# Design review: a minibinder against a Vibrionaceae DUF5675 family protein

Target sequence: MLELRRFANVPRQGMFGEIFWKGKSLGYTVEREWLDNKSNISCIPCGEYELVKHRGKYDSYALVGGTVSHYASSQHKRSCILIHTANIDLDVEGCIGVGAALGFVKGKWAVTNSRNTVQAVLNLIKKENIKTITIRDDTHAFKNQKCA

Starting binder, 94 residues: GEEAKRRIMKAILNLDLKKVKKLVREGKKKGWLDKEDIEPLAIMLIIAIKRQQPEKLLKLKKKLVKIFKELGVKEKFTEYHTERVAKFKYYNLN

Predicted structure:
């Protein structure tokens, strides 16, 4: 199981996280900030998703579960949410961008070396036959684990 | 500010704690950073330290706590995330 641990929701810069396999970080992520699961402008909700093979402009995997379907559907609020190349939040409309390091690109906080990092993650998913990803909100982990 | 945000990220990547404190305080005073922005920045700096100079992270815990307390972040928040991130391990994708 992959695990996406969102560690920072930075207004107007995006949602930043790290993606883990067996407790070890594979790299950083960038997504849209949380905007109430609104299509094309928000990251998707936390939770467990299936990873479904996606064929398109790039080979990738789509996240499927809850309000998210693989392809557009009148039954689901979100669709076509992929593990995808991106440097900044504006490079995606809800997909999960992956990179090797934090940086600053196109006037925004960013992840870098995205193409190579995404490809390596996709190769790992295939090689290890990884079926699911859990998205977890660690942006408020202190509150969740230490109720004041 | 775009330029102010660029300088903050550069200071984070350079592990320049004094500069991060100064730039964040400036952004807070000018109103383009609020309390909810500062906690994510603390986590980003903690992670940057772990990735570049992992042996120093726990040694810097007290300094990080002091810096972010002065910026309005609860001491226990910075302590928790410093200790949590110190345990991270990194996968070799090669």

The site lies mostly on the target's strands. Binder helices 1 and 3 cover a largely hydrophobic surface around target Phe7, Phe16, Phe104 and Trp109. Helix 5 meets target Asp138 and Phe142, and the binder's C-terminal loop runs along the strand carrying target Ser25.

All structures and binding effects described here are computed, not measured. Each mutant is built on and compared with the reference, the best design up to that point.

## 1. Y90L/Y91L

Binder Tyr90 rests on target Ser25, while Tyr91 pairs with that residue's backbone and touches target Trp21, Lys24, Leu26 and Leu124. With leucine at both positions, predicted binding is weaker. No reliable pose emerges; lost aromatic surface is a plausible cause, though neither mutation is isolated.

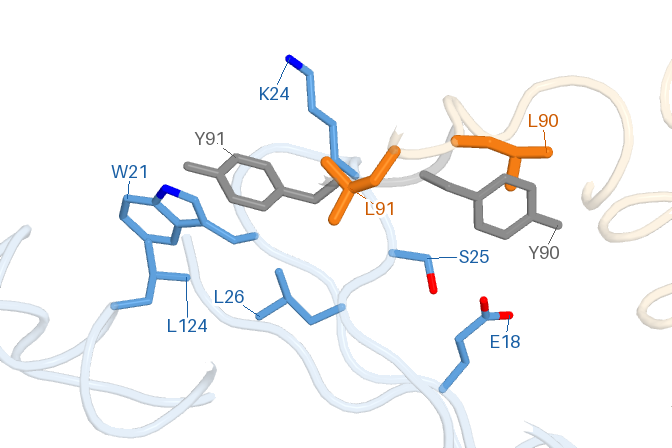
Y90L/Y91L near target Trp21, Ser25 and Leu26, with old side chains gray, new ones orange and target residues blue. Each close-up shows one of several predicted models, with close polar atoms joined by dashes; the text goes by what most predictions agree on, which may be fewer bonds.

## 2. E2Y/M9Y

In helix 1, Glu2 touches target Gly107, and Met9 lies against target Gly103 and Trp109. The mutant underperforms in silico. Both tyrosines reach target Phe104, but binder Lys5 loses Trp109 and Leu13 loses target Leu102, suggesting that the added bulk displaces the helix.

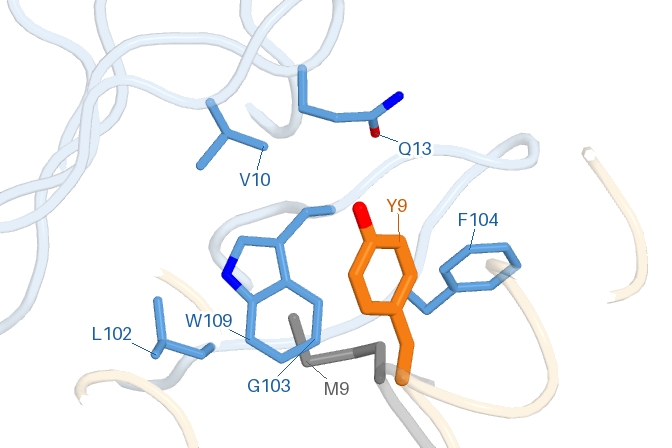
M9Y beside target Gly103, Phe104 and Trp109.

## 3. K76L

Lys76, in binder helix 5, leans on target Phe142. Leucine is predicted to impair binding severely. The complex cannot be modelled with confidence, but an aromatic neighbour evidently does not ensure that a hydrophobic replacement helps.

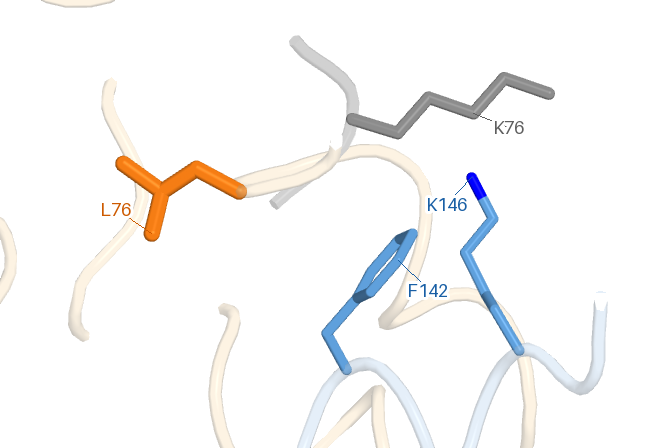
K76L overlaid on the reference pose, near target Phe142 and Lys146.

## 4. K76I

Isoleucine now replaces the same lysine beside target Phe142. Predicted binding is far weaker, again without a dependable pose. Together, the two mutants suggest that this position needs lysine's charge or flexible reach.

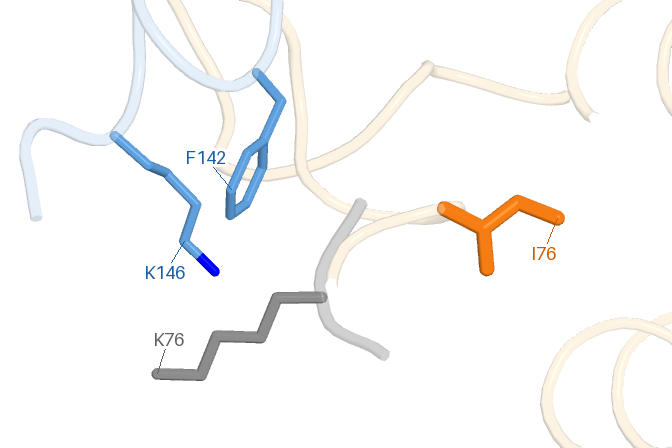
K76I overlaid on the reference pose, near target Phe142 and Lys146.

## 5. M9L/Y90Q

These mutations alter binder Met9, against target Gly103 and Trp109, and binder Tyr90, against target Ser25. The pair underperforms by a wide margin in silico. Leucine is more branched than methionine and glutamine lacks a ring, but the pose is too uncertain to show which matters.

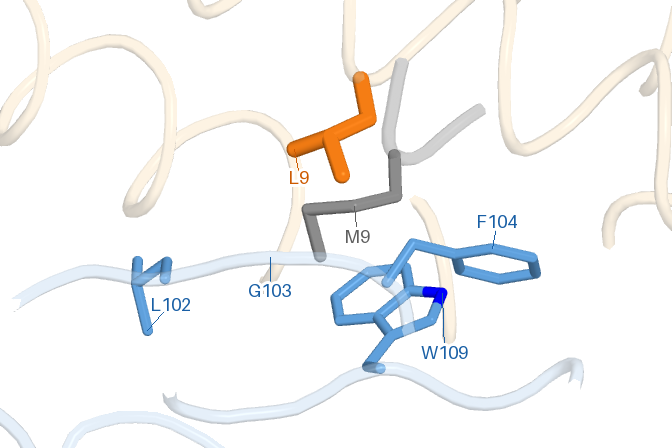
M9L with target Leu102, Gly103, Phe104 and Trp109.

## 6. K89H

Binder Lys89 pairs backbone to backbone with target Ser25. Histidine leaves predicted binding about level, and the reference stays. The bond persists and His89 touches target Lys24, while binder Tyr91 loses target Leu124. A main-chain interaction probably depends little on the side chain.

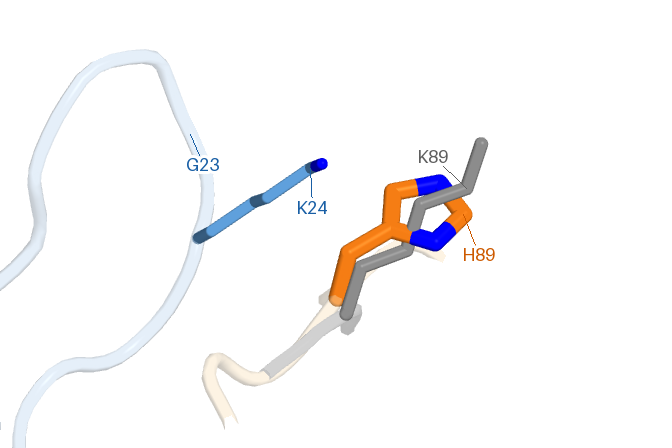
K89H next to target Gly23 and Lys24.

## 7. F77M

Binder Phe77 only grazes target Thr139 and Phe142. Methionine makes little difference in silico and is not kept. It settles against Phe142 while binder Lys5 loses its packing on target Trp109, changes that may offset each other.

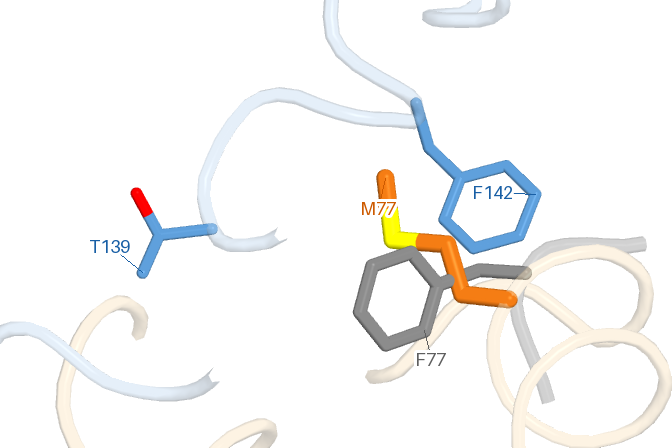
F77M near target Thr139 and Phe142.

## 8. M9L/Y80W

Binder Met9 contacts target Gly103 and Trp109; Tyr80, in helix 5, covers target Ala141 and Phe142. Replacing both is predicted to impair binding. No trustworthy pose is available to explain this. Every mutant so far lacking Met9 trails the reference, but each carries a second mutation.

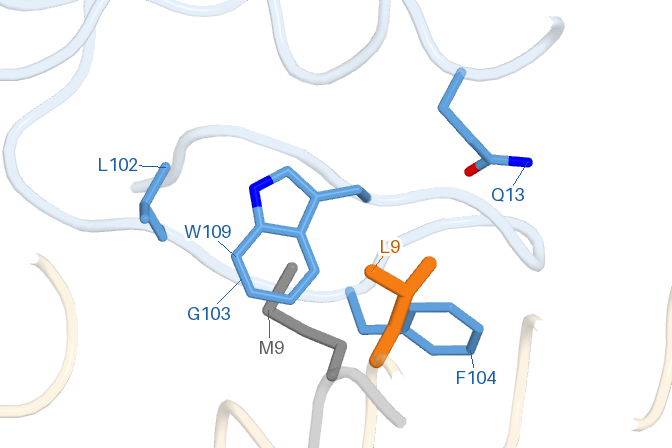
M9L among target Gln13, Gly103, Phe104 and Trp109.

## 9. P40L/L41I

In binder helix 3, Pro40 sits on target Ala8 and Val10, and Leu41 on target Trp109. Predicted binding is much stronger, and this mutant becomes the reference.

Leu40 reaches target Val10, Phe16 and Trp109, while Ile41 retains Trp109. Binder Asp34 gains a salt bridge to target Arg12, and Glu36 meets target Val10 and Pro11, although helix 1 gives up some contacts. Leucine plausibly fills the hydrophobic patch better and restores a backbone NH to the helix, but its contribution cannot be separated from that of Ile41.

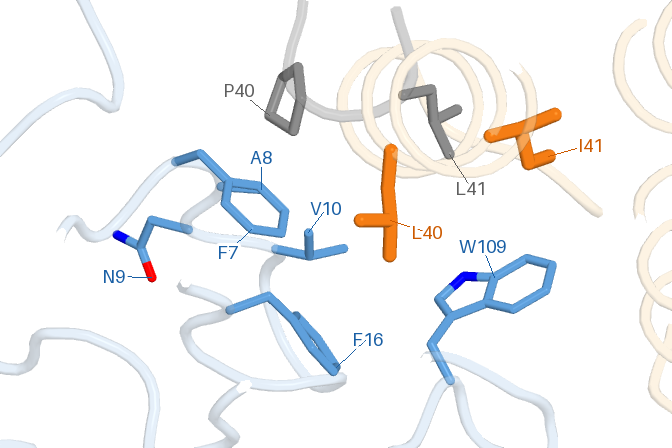
P40L/L41I against target Ala8, Val10, Phe16 and Trp109.

## 10. F77L/Y91I

In the new reference, binder Phe77 contacts target Phe142, and Tyr91 still spans target Trp21, Lys24, Leu26 and Leu124. The mutant falls far behind in silico. Leu77 has no stable partner, and Ile91 keeps its backbone bond but loses Trp21 and Leu124. A new hydrogen bond from binder Tyr90 to target Tyr28 apparently cannot make up for the lost aromatic packing.

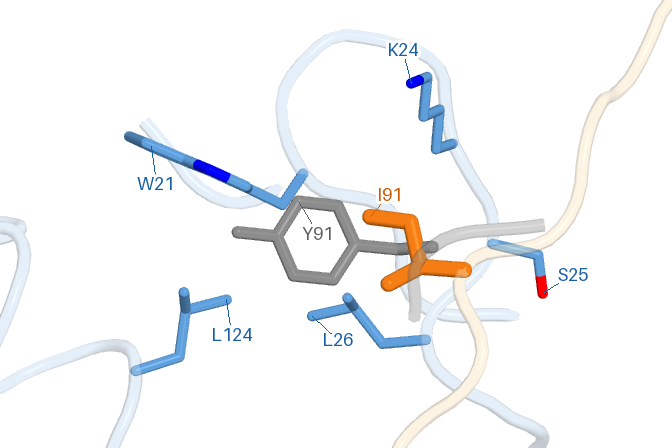
Y91I with target Trp21, Lys24, Leu26 and Leu124.

## 11. D37E

Asp37, in binder helix 3, hydrogen-bonds to target Trp109. Glutamate is predicted to improve binding and is carried forward. It keeps the bond and also packs against target Gln13 and Trp109, while binder Ile8 and Met9 gain contact with that tryptophan. The extra methylene probably lets the acid bond and pack at once.

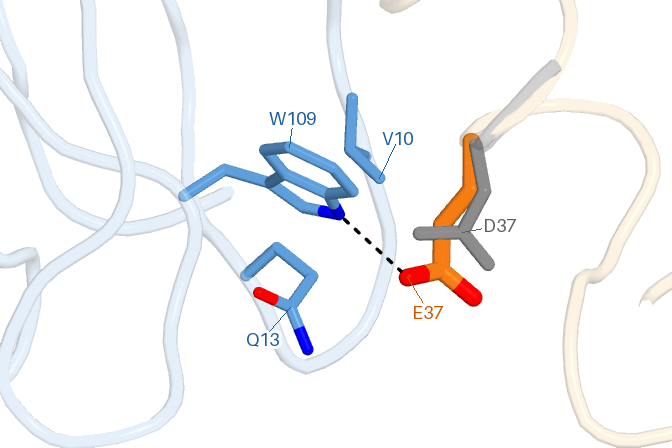
D37E beside target Val10, Gln13 and Trp109.

## 12. E37P

Proline replaces the binder glutamate that touches target Gln13 and bonds to Trp109. Predicted binding weakens sharply. Pro37 touches only target Val10; binder Lys5 and Ile8 leave Trp109, and the Asp34 salt bridge disappears. Proline's side chain cannot accept the indole's hydrogen bond and may also distort the helix.

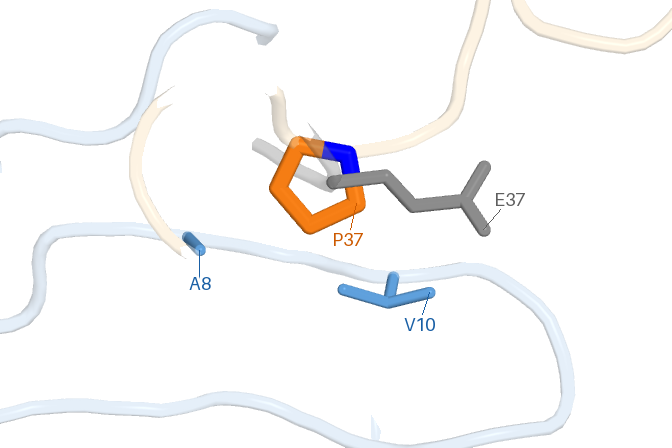
E37P near target Ala8 and Val10, with the old binder superposed on the new pose.

## 13. E83D

Glu83, in binder helix 5, has no lasting contact with the target. Shortening it is roughly neutral in silico, so the reference stands. Aspartate finds no partner either, which likely explains the indifference.

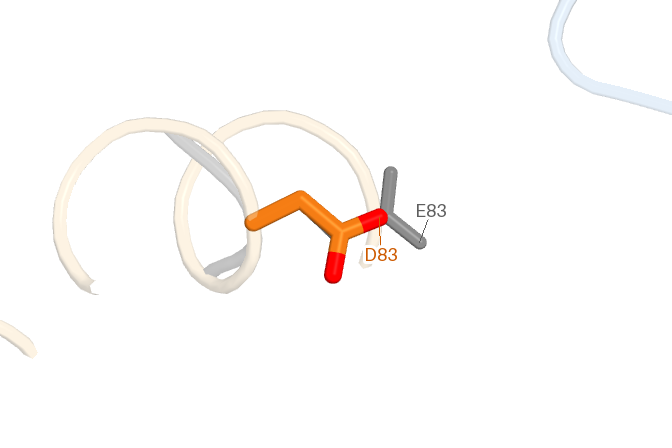
E83D, with no target residue close enough to draw.

## 14. D34T/F88I

Binder Asp34 forms a salt bridge with target Arg12, and Phe88 lies on target Glu18 and Phe20. The mutant outperforms the reference in silico and replaces it. Thr34 merely brushes Arg12, and Ile88 keeps only Phe20. These reduced contacts do not explain the gain, and neither mutation can be credited alone.

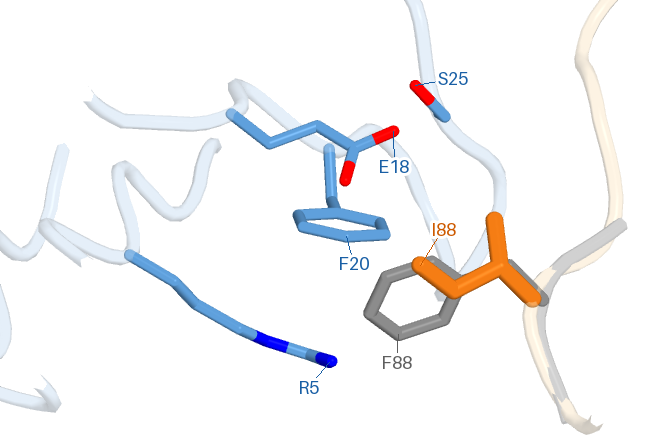
F88I near target Glu18 and Phe20.

## 15. R25K/E37D

Arg25, in binder helix 2, has no consistent target partner, whereas Glu37 engages target Gln13 and Trp109. Predicted binding is essentially unchanged, and neither mutation is kept. Lys25 stays unengaged; Asp37 retains the hydrogen bond without the packing, and binder Ile8 loses Trp109. Glutamate's earlier advantage may therefore depend on the surrounding sequence.

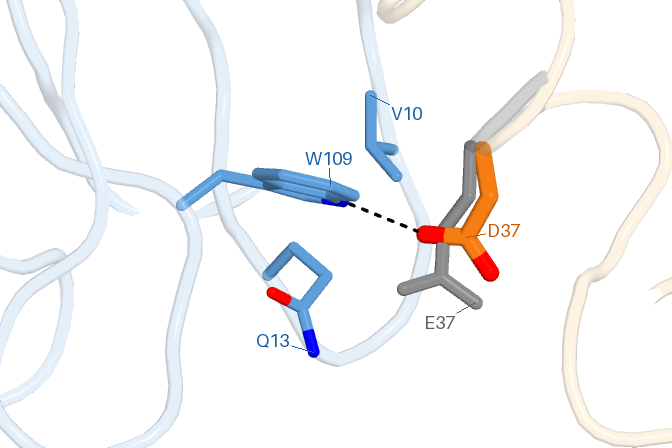
E37D with target Val10, Gln13 and Trp109.

## 16. R6H/E37R

Binder Arg6 rests on target Phe104, and Glu37 bonds to target Trp109. Together, the mutations weaken predicted binding. His6 disengages, and Arg37 touches target Gln13 and Trp109 without the hydrogen bond. Helix 1 sheds further contacts, although its Lys5 bonds to the backbone of target Gly107. Losing the acceptor at position 37 may contribute, as may losing Arg6.

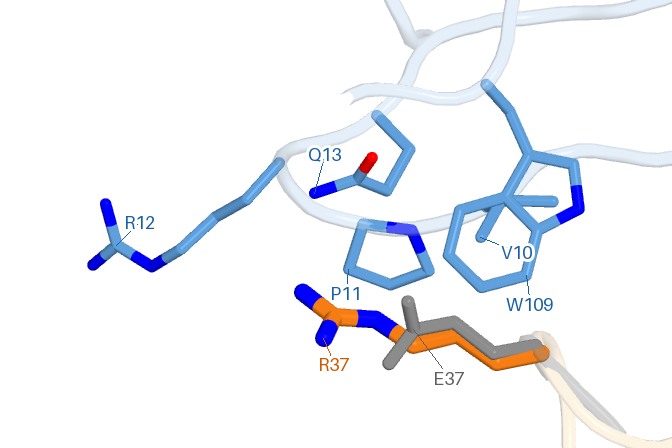
E37R near target Arg12, Gln13 and Trp109.

## 17. E37Y/L40I

Binder Glu37 and Leu40 both contact target Trp109, the former also reaching Gln13 and the latter Val10 and Phe16. This mutant underperforms heavily in silico. Both new residues lose Trp109, as do binder Lys5 and Ile8. New contacts with target Ala8 and Leu102 seem a poor exchange for uncovering the tryptophan.

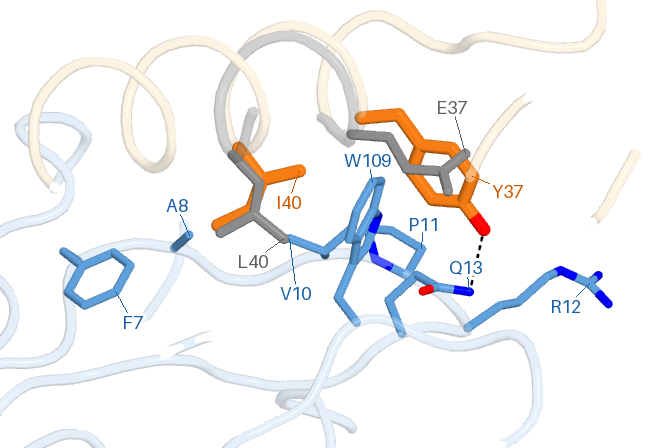
E37Y/L40I among target Val10, Gln13, Phe16 and Trp109.

## The best design and what the target favors

Mutant 14 is the best overall, carrying D34T/D37E/P40L/L41I/F88I. Its predicted binding is far stronger than the starting binder's, and its interface is modelled with confidence.

Final sequence: GEEAKRRIMKAILNLDLKKVKKLVREGKKKGWLTKEEIELIAIMLIIAIKRQQPEKLLKLKKKLVKIFKELGVKEKFTEYHTERVAKIKYYNLN

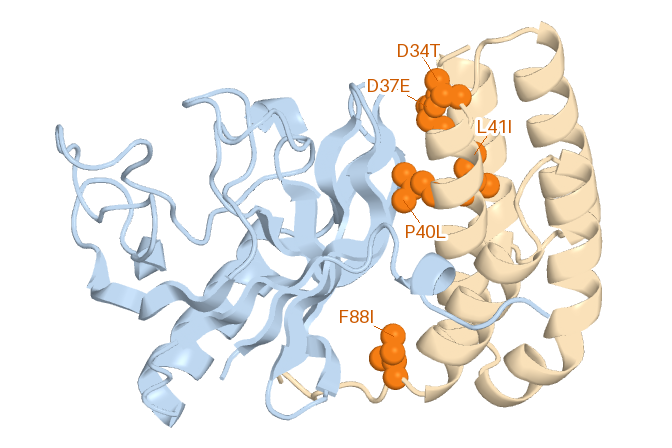
The final complex, with the target pale blue, the binder pale orange and side chains that differ from the start as orange spheres.

The predictions favor a binder that surrounds target Trp109 with hydrophobic side chains, here Ile8, Met9, Leu40, Ile41 and Met44, and offers it a hydrogen bond from an acid at position 37. Glutamate does best there in one background, and aspartate keeps pace in another.

Elsewhere, they favor keeping the binder loop's backbone paired with target Ser25, with aromatic Tyr91 reaching target Trp21 and Leu124. Helix 5 retains Lys76, now against target Cys147, along with Phe77 and Tyr80 on target Phe142 and the salt bridge from Arg84 to target Asp138. Binder positions 83 and 89 tolerate the changes tried, and neither a ring at 88 nor a salt bridge to target Arg12 appears necessary.

The clearest predicted liabilities are proline at binder position 37 and leucine or isoleucine at 76. Paired mutations also argue, less directly, against arginine or tyrosine at 37, isoleucine at 40, replacing Met9, and removing the rings at 90 and 91.